Q: The target is acylphosphatase from Sinobacterium: MTNTMGTIHGVISGKVQGVWYRRFVEHEAGLYDIHGYAKNLDNGSVEIMLTGEAEQLHEMVKQLIVGPENSRVDKIEITPQRYTELEGFQIL

The starting binder is a nanobody of 116 residues: EVKLVESGGGLVQPGGSLRLSCAASGSTSILYLMGWYRQTPGKQRDLVADISNSGSTEYGDSVKGRFTISRDNTKNTVYLQMNSLKPEDTAVYYCYGSLNGRIFYWGQGTQVTVSS

Modelled complex:
């Protein structure tokens, strides 16, 4: 079976800074073999860029809705991107 | 239940050094994340440093270049080497850790005082 590779951009809003949300994203990315970054934005949101197998990206996003125990996720906006090969995972 | 125990705090002169340690017990698994947070009197709490089980580090801006975080995964222990200490570094230093980035455990804190 051929696995479809994809890249997504996301913006997560809510109580998501100062609660280790980016570290949570890094942990989940490792579980799903997904690469990219998580970045704190000036407006209090977290930006993500994630690349990997489409099925794994889908499953990972379900987890991002939950977040770590002290977070509150109000909204996740996902935008498909042209596939981009990214290495590792960066906390920005 | 995971328990975190800090050690190594104390009184030191400006320009001096201290090494903090924090050992996690009550887990058979290596913690994903371990790190340090500090509470300064009269100021907001701030991240000092943390480190993942794969060695990914993050430092607070005020301590970059002076503090170094490291860990021993086989002991579930994190270390903070604090060099070139300044009076502004005076705080209670709290160890924290997480098995999975979702639930966090905290130590009771250790006092670091930088004073002439």
């Amino acid at each position: 079976m051929t696995n479809t590779m994809g890249t997504i951009h996301g913006v997560i809003s809510g109580k998501v800074q100062g609660v280790w949300y980016r570290r949570f994203v890094e942990h989940e990315a490792g579980l799903y073999d997904i690469h990219g970054y998580a970045k704190n934005l000036d407006n209090g949101s977290v930006e993500i860029m994630l690349t990997g197998e489409a099925e794994q990206l889908h499953e990972m996003v379900k987890q991002l809705i939950v977040g770590p125990e002290n977070s509150r996720v109000d909204k996740i906006e996902i935008t498909p991107q042209r596939y981009t090969e990214l290495e590792g995972f960066q906390i920005l | 239940e995971v328990k975190l125990v800090e050690s190594g705090g104390g009184l030191v002169q400006p320009g001096g050094s201290l090494r903090l340690s924090c050992a996690a017990s009550g887990s058979t698994s290596i913690l994903y994340l371990m790190g340090w947070y500090r509470q300064t009197p009269g100021k907001q709490r701030d991240l000092v440093a943390d480190i993942s089980n794969s060695g990914s580090t993050e430092y607070g801006d005020s301590v970059k270049g002076r503090f170094t975080i490291s860990r021993d995964n086989t002991k579930n222990t994190v270390y903070l080497q604090m060099n070139s200490l300044k009076p502004e570094d005076t705080a209670v230093y709290y160890c924290y850790g997480s098995l999975n980035g979702r639930i966090f455990y905290w130590g009771q804190g250790t006092q670091v005082t930088v004073s002439s």

How does it sit on the target?

A: The structures and binding effects here are all computed, not measured. Numbering runs sequentially along each chain and follows no antibody scheme.

The nanobody covers a helix and neighboring loops. Its CDR1 and CDR2 gather around target Arg23, also reaching Arg22, Glu26 and His27. CDR3 spans from that helix to target Glu69, while binder Tyr96, Phe104 and Trp106 pack against target Trp20.

Q: With that design as the parent, what do Glu58Asp and Asn100Asp do together?

A: Binder Glu58 forms a salt bridge with target Arg22, and Asn100 has a backbone hydrogen bond to target His27. The pair is predicted to be strongly deleterious. Both interactions survive, so the contacts do not explain the loss.

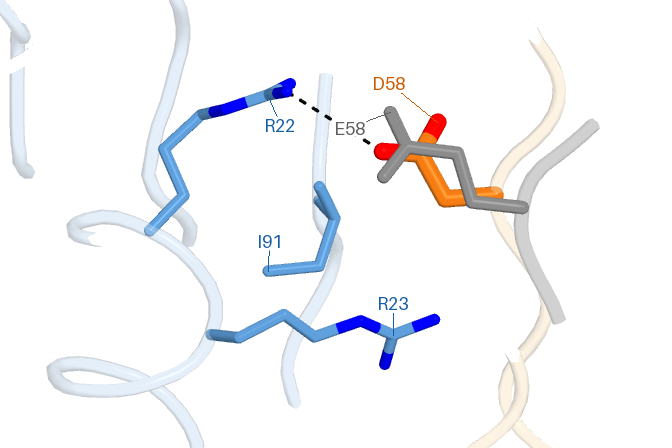
Glu58Asp is shown with the old side chain gray, the new one orange, and target Arg22, Arg23 and Ile91 blue. Here and below, any dashes link polar atoms that lie close in one sampled model; some don't hold up in repeat predictions, and the text doesn't count them.

Q: What about Asp50Ser in CDR2?

A: Asp50 makes a salt bridge with target Arg23. The edit is computed to be highly unfavorable, and the binder can no longer be placed with confidence. Serine is uncharged, so the likely cost is leaving that arginine without its acidic partner.

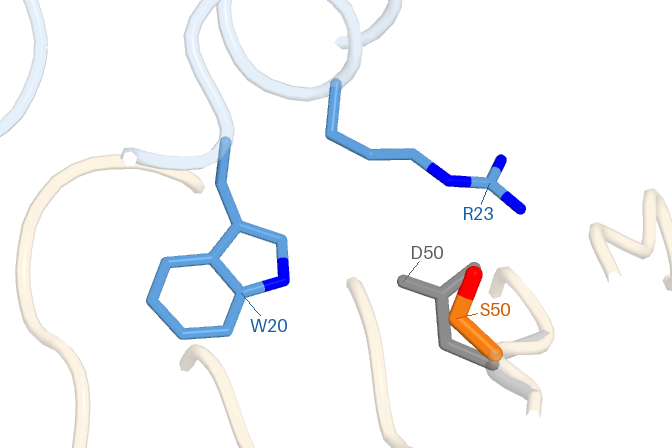
Asp50Ser is overlaid on the parent's pose beside target Trp20 and Arg23.

Q: And Arg102Ser in CDR3?

A: Arg102 lies against target Phe24, pairs with Glu28, hydrogen-bonds to Gln63 and meets Glu69 backbone to backbone. Serine is predicted to be very deleterious, with no reliable placement. It is probably too short to span these residues, and it cannot replace the charge.

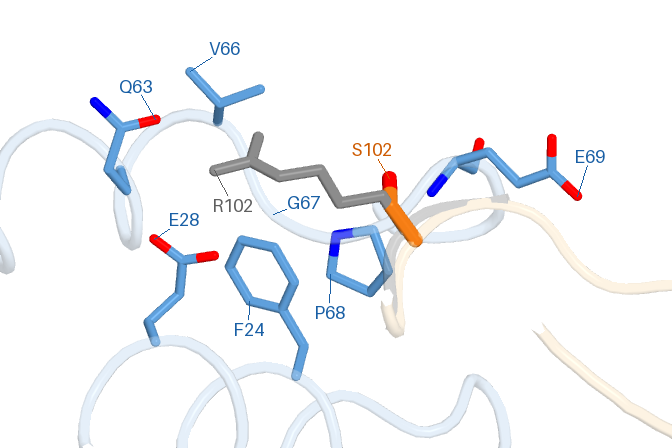
Arg102Ser appears with target Phe24, Glu28, Gln63 and Glu69.

Q: How does Ser56Lys with Arg102Ile fare?

A: Ser56 in CDR2 hydrogen-bonds to target Arg23 and Glu26, while Arg102 links the target's helix and loop. This candidate is computed to be strongly unfavorable, and its pose is uncertain. Isoleucine cannot form a salt bridge, and lysine may repel target Arg23, but their effects cannot be separated.

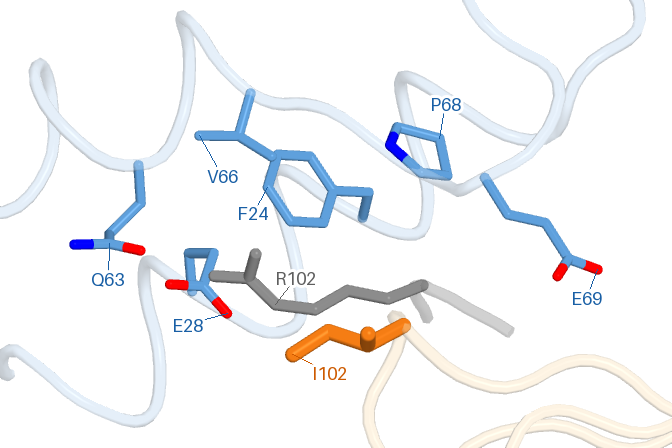
Arg102Ile is overlaid on the parent's pose near target Phe24, Glu28 and Gln63.

Q: What happens with Asp50Glu and Phe104Lys?

A: Asp50 pairs with target Arg23. Phe104 rests on target Trp20, and its backbone bonds to Glu69. The prediction is heavily deleterious, without a dependable pose. Glutamate keeps the charge but may overreach, and lysine gives up an aromatic surface suited to tryptophan.

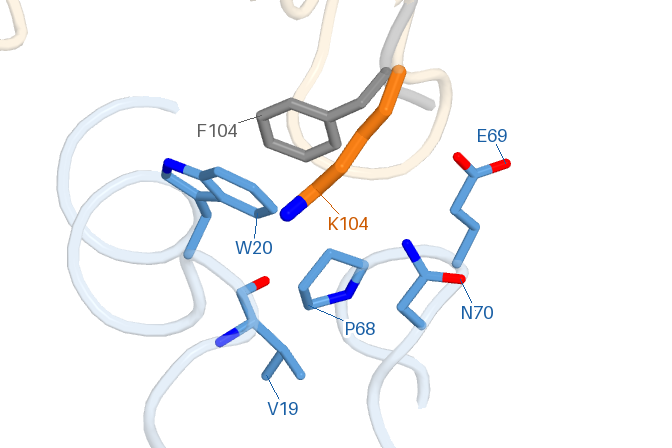
Phe104Lys is set on the parent's pose beside target Trp20, Pro68 and Glu69.

Q: Suppose Leu31Phe, Glu58Asp and Asn100Ile are combined?

A: Leu31 in CDR1 has no steady contact, Glu58 pairs with target Arg22, and Asn100 bonds to target His27. Together the edits are computed to be very unfavorable. No clear arrangement emerges. Glu58Asp recurs in poor candidates, hinting that the acid's reach matters, though it is not isolated.

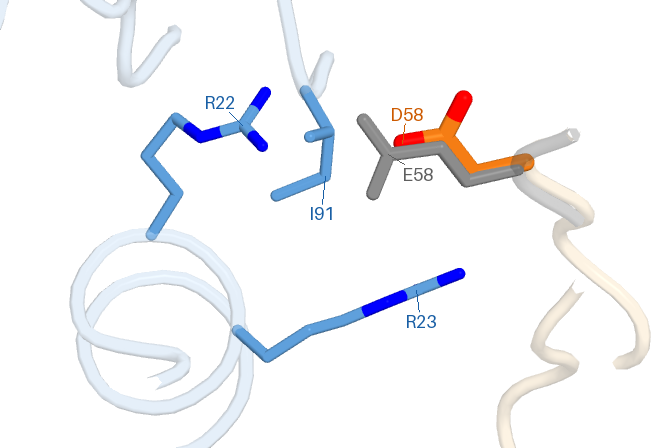
Glu58Asp is overlaid on the parent's pose near target Arg22, Arg23 and Ile91.

Q: What about Tyr32Glu with Phe104Ile?

A: Tyr32 in CDR1 leans on target Arg23 and His27, hydrogen-bonding to Glu26 and the Arg23 backbone. Phe104 covers target Trp20. A large deleterious effect is predicted, and the binding geometry becomes unclear. The new acid might repel target Glu26, and isoleucine may fit the tryptophan less well than a ring does.

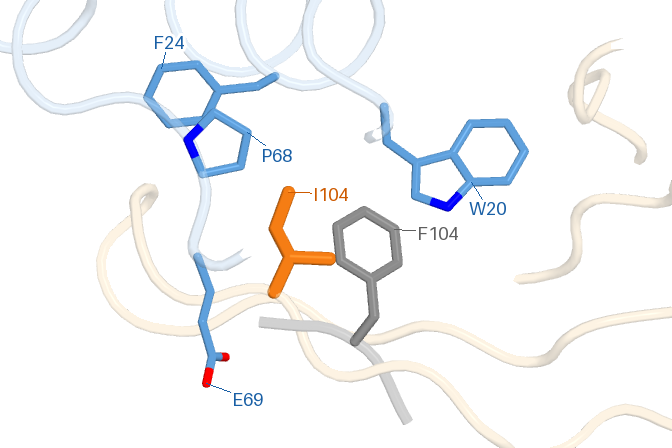
Phe104Ile is shown among target Trp20, Phe24, Pro68 and Glu69.

Q: And Ser56Thr, Arg102Phe and Ile103Thr?

A: Ser56 bonds to target Arg23 and Glu26, Arg102 pairs with target Glu28, and Ile103 rests against target Glu69. The set is computed to be highly unfavorable and yields no trustworthy pose. Losing Arg102 is a plausible cause, given the result with serine alone, but the other edits may contribute.

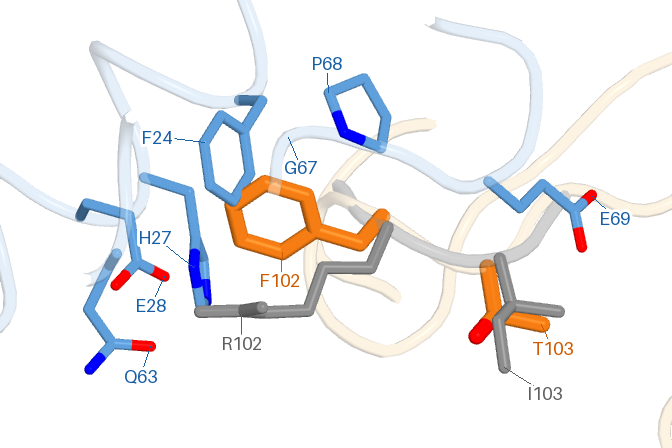
Arg102Phe and Ile103Thr are laid on the parent's pose near target Phe24, Glu28 and Glu69.

Q: What does Gly101Ala do?

A: Gly101 in CDR3 only grazes target Phe24 and Pro68. Alanine is predicted to be beneficial, and this candidate becomes the parent. The residue now packs against target Arg23 and Phe24. Its methyl group probably fills spare room beside the helix, and it may also steady the binder's loop.

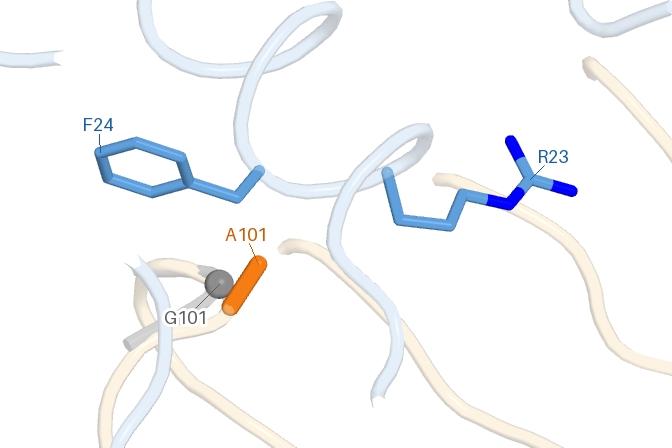
Gly101Ala is shown beside target Arg23 and Phe24.

Q: On that parent, how does Leu33Phe fare?

A: Leu33 in CDR1 sits against target Arg23. The edit is computed to be strongly unfavorable, leaving the binder's position unresolved. Both side chains are hydrophobic, so shape is the likely issue: a rigid ring may not fit where leucine does.

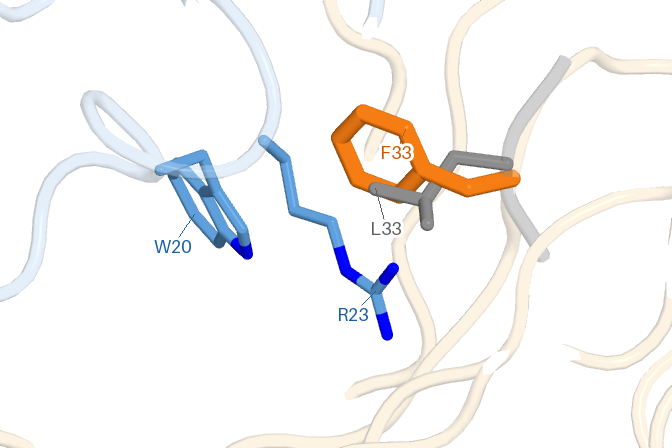
Leu33Phe appears next to target Trp20 and Arg23.

Q: What about Tyr32Leu, Asp50Tyr and Phe104Tyr?

A: Tyr32 and Asp50 both engage target Arg23, and Phe104 contacts target Trp20. This combination is predicted to be severely deleterious, with no credible placement. Trading the Asp50 charge for a bulky ring could be enough, although the edits are not separated.

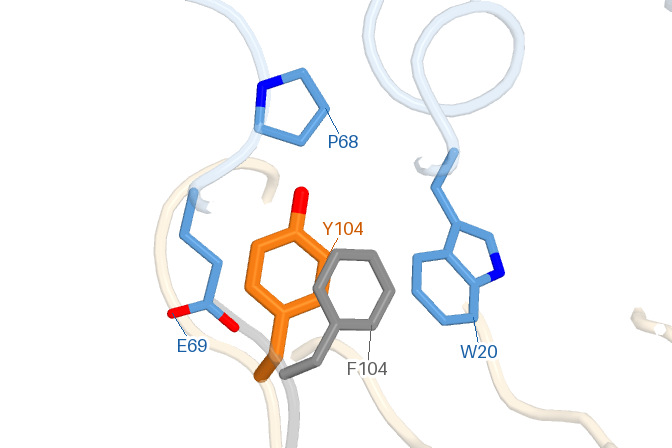
Phe104Tyr is overlaid on the parent's pose beside target Trp20, Pro68 and Glu69.

Q: And if Phe104Tyr comes with Tyr32Asp and Leu33Phe?

A: Phe104 again starts on target Trp20, with Tyr32 and Leu33 against target Arg23. The computed effect is very unfavorable, and the pose is doubtful. Leu33Phe is already predicted to be costly alone, so this says little about its companions.

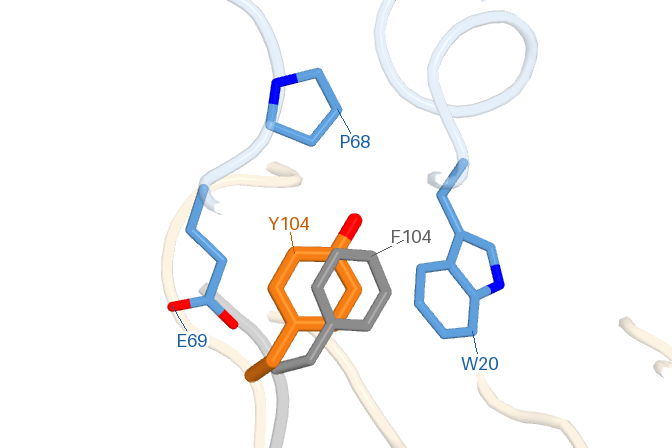
Target Trp20, Pro68 and Glu69 are drawn around Phe104Tyr, set on the parent's pose.

Q: What does Ile51Val change?

A: Ile51 in CDR2 makes only glancing contact with target Arg23. The edit is predicted to be neutral, so the parent stays. Valine is just as peripheral, suggesting that the missing methyl does little at the interface.

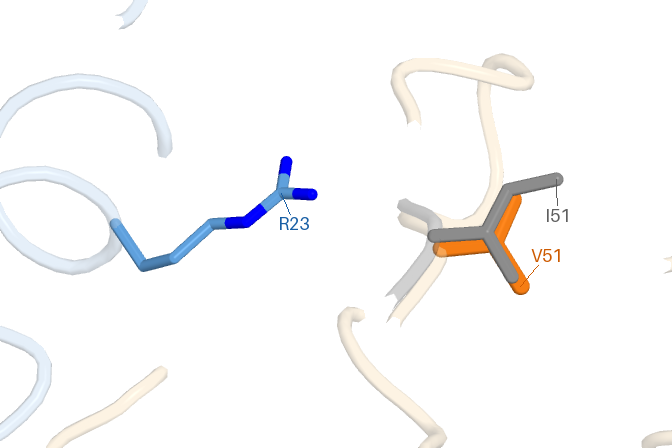
Ile51Val is shown with target Arg23.

Q: How about Ser56Thr, Asn100Asp and Ile103Lys?

A: In this parent, Ser56 bonds to target Arg23 and Glu26, Asn100 just brushes target Phe24 and His27, and Ile103 lies on target Glu69. The candidate is computed to be favorable, and all three edits carry forward.

Thr56 keeps the hydrogen bonds, Asp100 packs against target His27, and Lys103 maintains the packing on target Glu69. Lysine may suit that acidic neighbor, though no salt bridge appears and no single edit can take the credit. Ser56Thr and Asn100Asp also occur in earlier poor candidates, so a poor combination need not condemn each member.

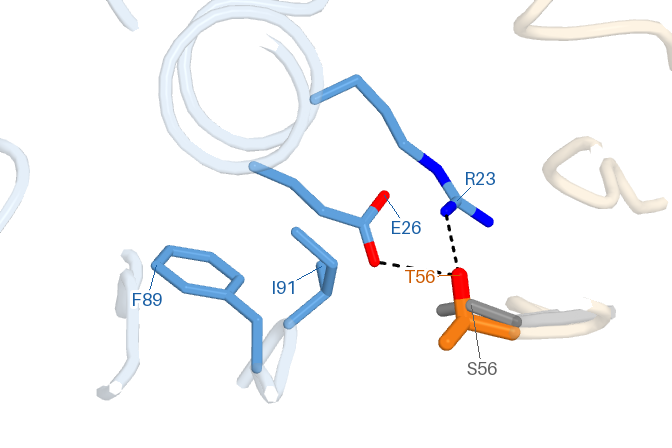
Ser56Thr appears with target Arg23, Glu26, Phe89 and Ile91.

Q: What follows from Tyr32Leu with Arg102Pro?

A: Tyr32 lies along target Arg23, Glu26 and His27, while Arg102 engages target Phe24, Glu28 and the Glu69 backbone. The pair is predicted to be strongly deleterious, and no convincing pose remains. Proline removes both the charge and a backbone hydrogen-bond donor, which may disrupt CDR3. Leucine's share is unknown.

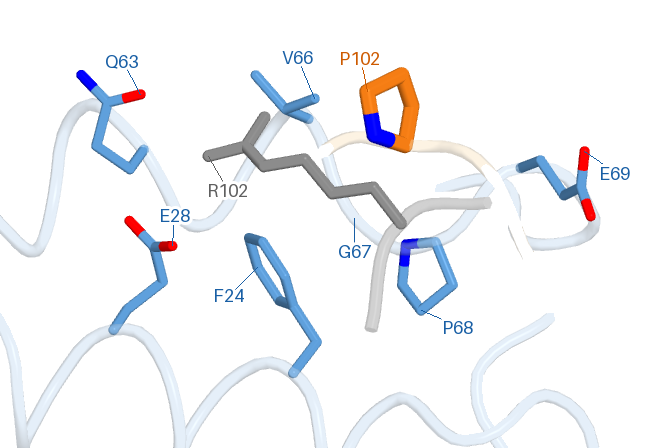
Arg102Pro is laid on the parent's pose near target Phe24, Glu28 and Glu69.

Q: And Tyr32Ser with Ala101Val?

A: Tyr32 has that same packing, plus hydrogen bonds to target Arg23 and Glu26. Ala101 touches target Arg23 and Phe24. These edits are predicted to be beneficial, giving a new parent.

Ser32 touches and hydrogen-bonds to target His27, and Val101 reaches target His27 as well as Arg23 and Phe24. Elsewhere, binder Arg102 gains packing on target Val66, Thr56 loses a hydrogen bond to target Arg23, and Lys103 leaves target Glu69. Shrinking one side chain may make room for enlarging the other on the same stretch of helix, but neither edit is seen alone.

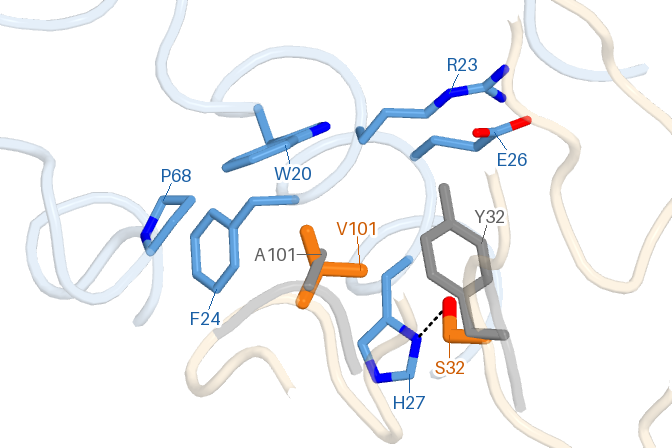
Ala101Val and Tyr32Ser are shown with target Arg23, Phe24, Glu26 and His27.

Q: What about Thr56Arg and Tyr96Ser?

A: Thr56 bonds to target Glu26 and, through its backbone, to Arg23. Tyr96 in CDR3 packs against and hydrogen-bonds to target Trp20. The candidate is computed to be unfavorable.

Arg56 gains a salt bridge to target Glu26 but sits near the like charge of Arg23, while Ser96 still contacts target Trp20. Binder Tyr37 gains contacts with target Gly18 and Trp20, and Asp50 with target Trp20. However, Ser32 loses target His27, and Asp50 loses its backbone bond to target Arg23. Repulsion and rearrangement may outweigh the gains.

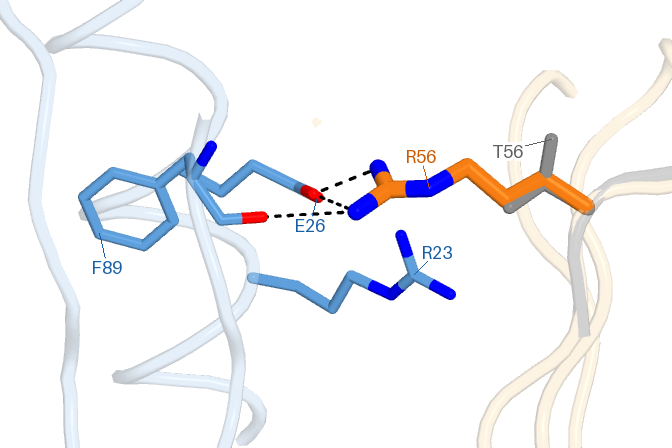
Thr56Arg appears near target Arg23, Glu26 and Phe89, with the parent laid onto the new pose.

Q: How does Leu33Thr fare?

A: Leu33 now touches both target Trp20 and Arg23. Threonine is predicted to be highly deleterious, with no secure placement. Since phenylalanine also does poorly, the site seems to need leucine's particular size and hydrophobic shape.

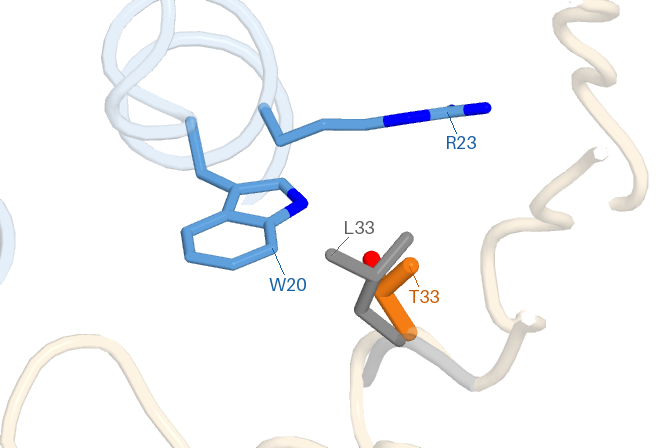
Leu33Thr is overlaid on the parent's pose beside target Trp20 and Arg23.

Q: And Ser52Thr?

A: Ser52 in CDR2 scarcely reaches target Arg23 and Glu26. The edit is computed to be unfavorable. Threonine makes equally little contact, but binder Ser32 loses target His27 and Leu33 loses target Trp20. The added methyl may nudge neighboring CDR1 out of position.

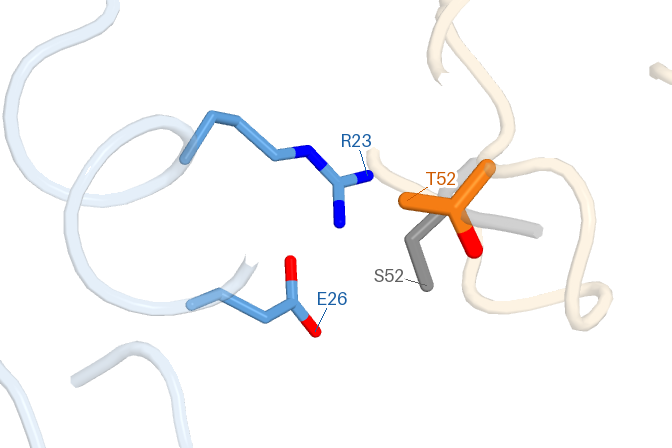
Ser52Thr is shown near target Arg23 and Glu26.

Q: Which design is best overall?

A: It carries Tyr32Ser, Ser56Thr, Asn100Asp, Gly101Val (by way of alanine) and Ile103Lys. Its modelled interface is confident, and its predicted binding is far more favorable than the starting design's.

Its sequence is: EVKLVESGGGLVQPGGSLRLSCAASGSTSILSLMGWYRQTPGKQRDLVADISNSGTTEYGDSVKGRFTISRDNTKNTVYLQMNSLKPEDTAVYYCYGSLDVRKFYWGQGTQVTVSS

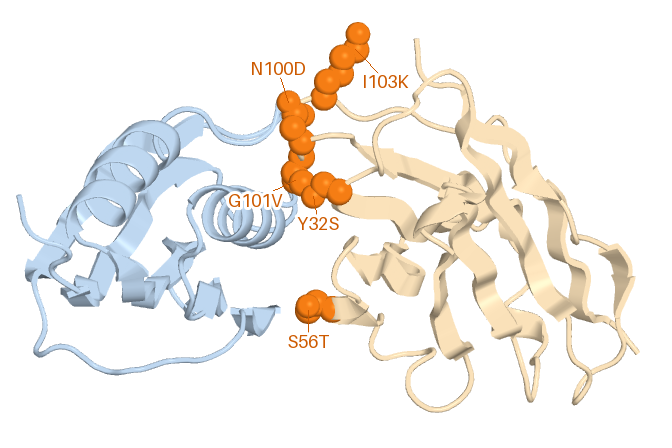
The final complex shows the target pale blue, the binder pale orange, and side chains that differ from the start as orange spheres.

Q: What does this target want from a binder?

A: The predictions favor matched charges along the helix: binder Asp50 for target Arg23, Arg102 for target Glu28 and, less certainly, Glu58 for target Arg22. They favor closely fitted hydrophobic side chains, with leucine at binder position 33 and alanine or valine at 101, the valine accompanied by Ser32. Small hydroxyl residues suit binder position 56, facing target Glu26, while Asp100 and Lys103 are supported only as a group with Thr56.

Around target Trp20, the best design keeps aromatic binder residues Tyr37, Tyr96, Phe104 and Trp106, though none is examined alone. The predictions argue against removing the charges at binder positions 50 and 102, reshaping Leu33, enlarging Ser52 and, more tentatively, putting a positive charge at position 56 beside target Arg23.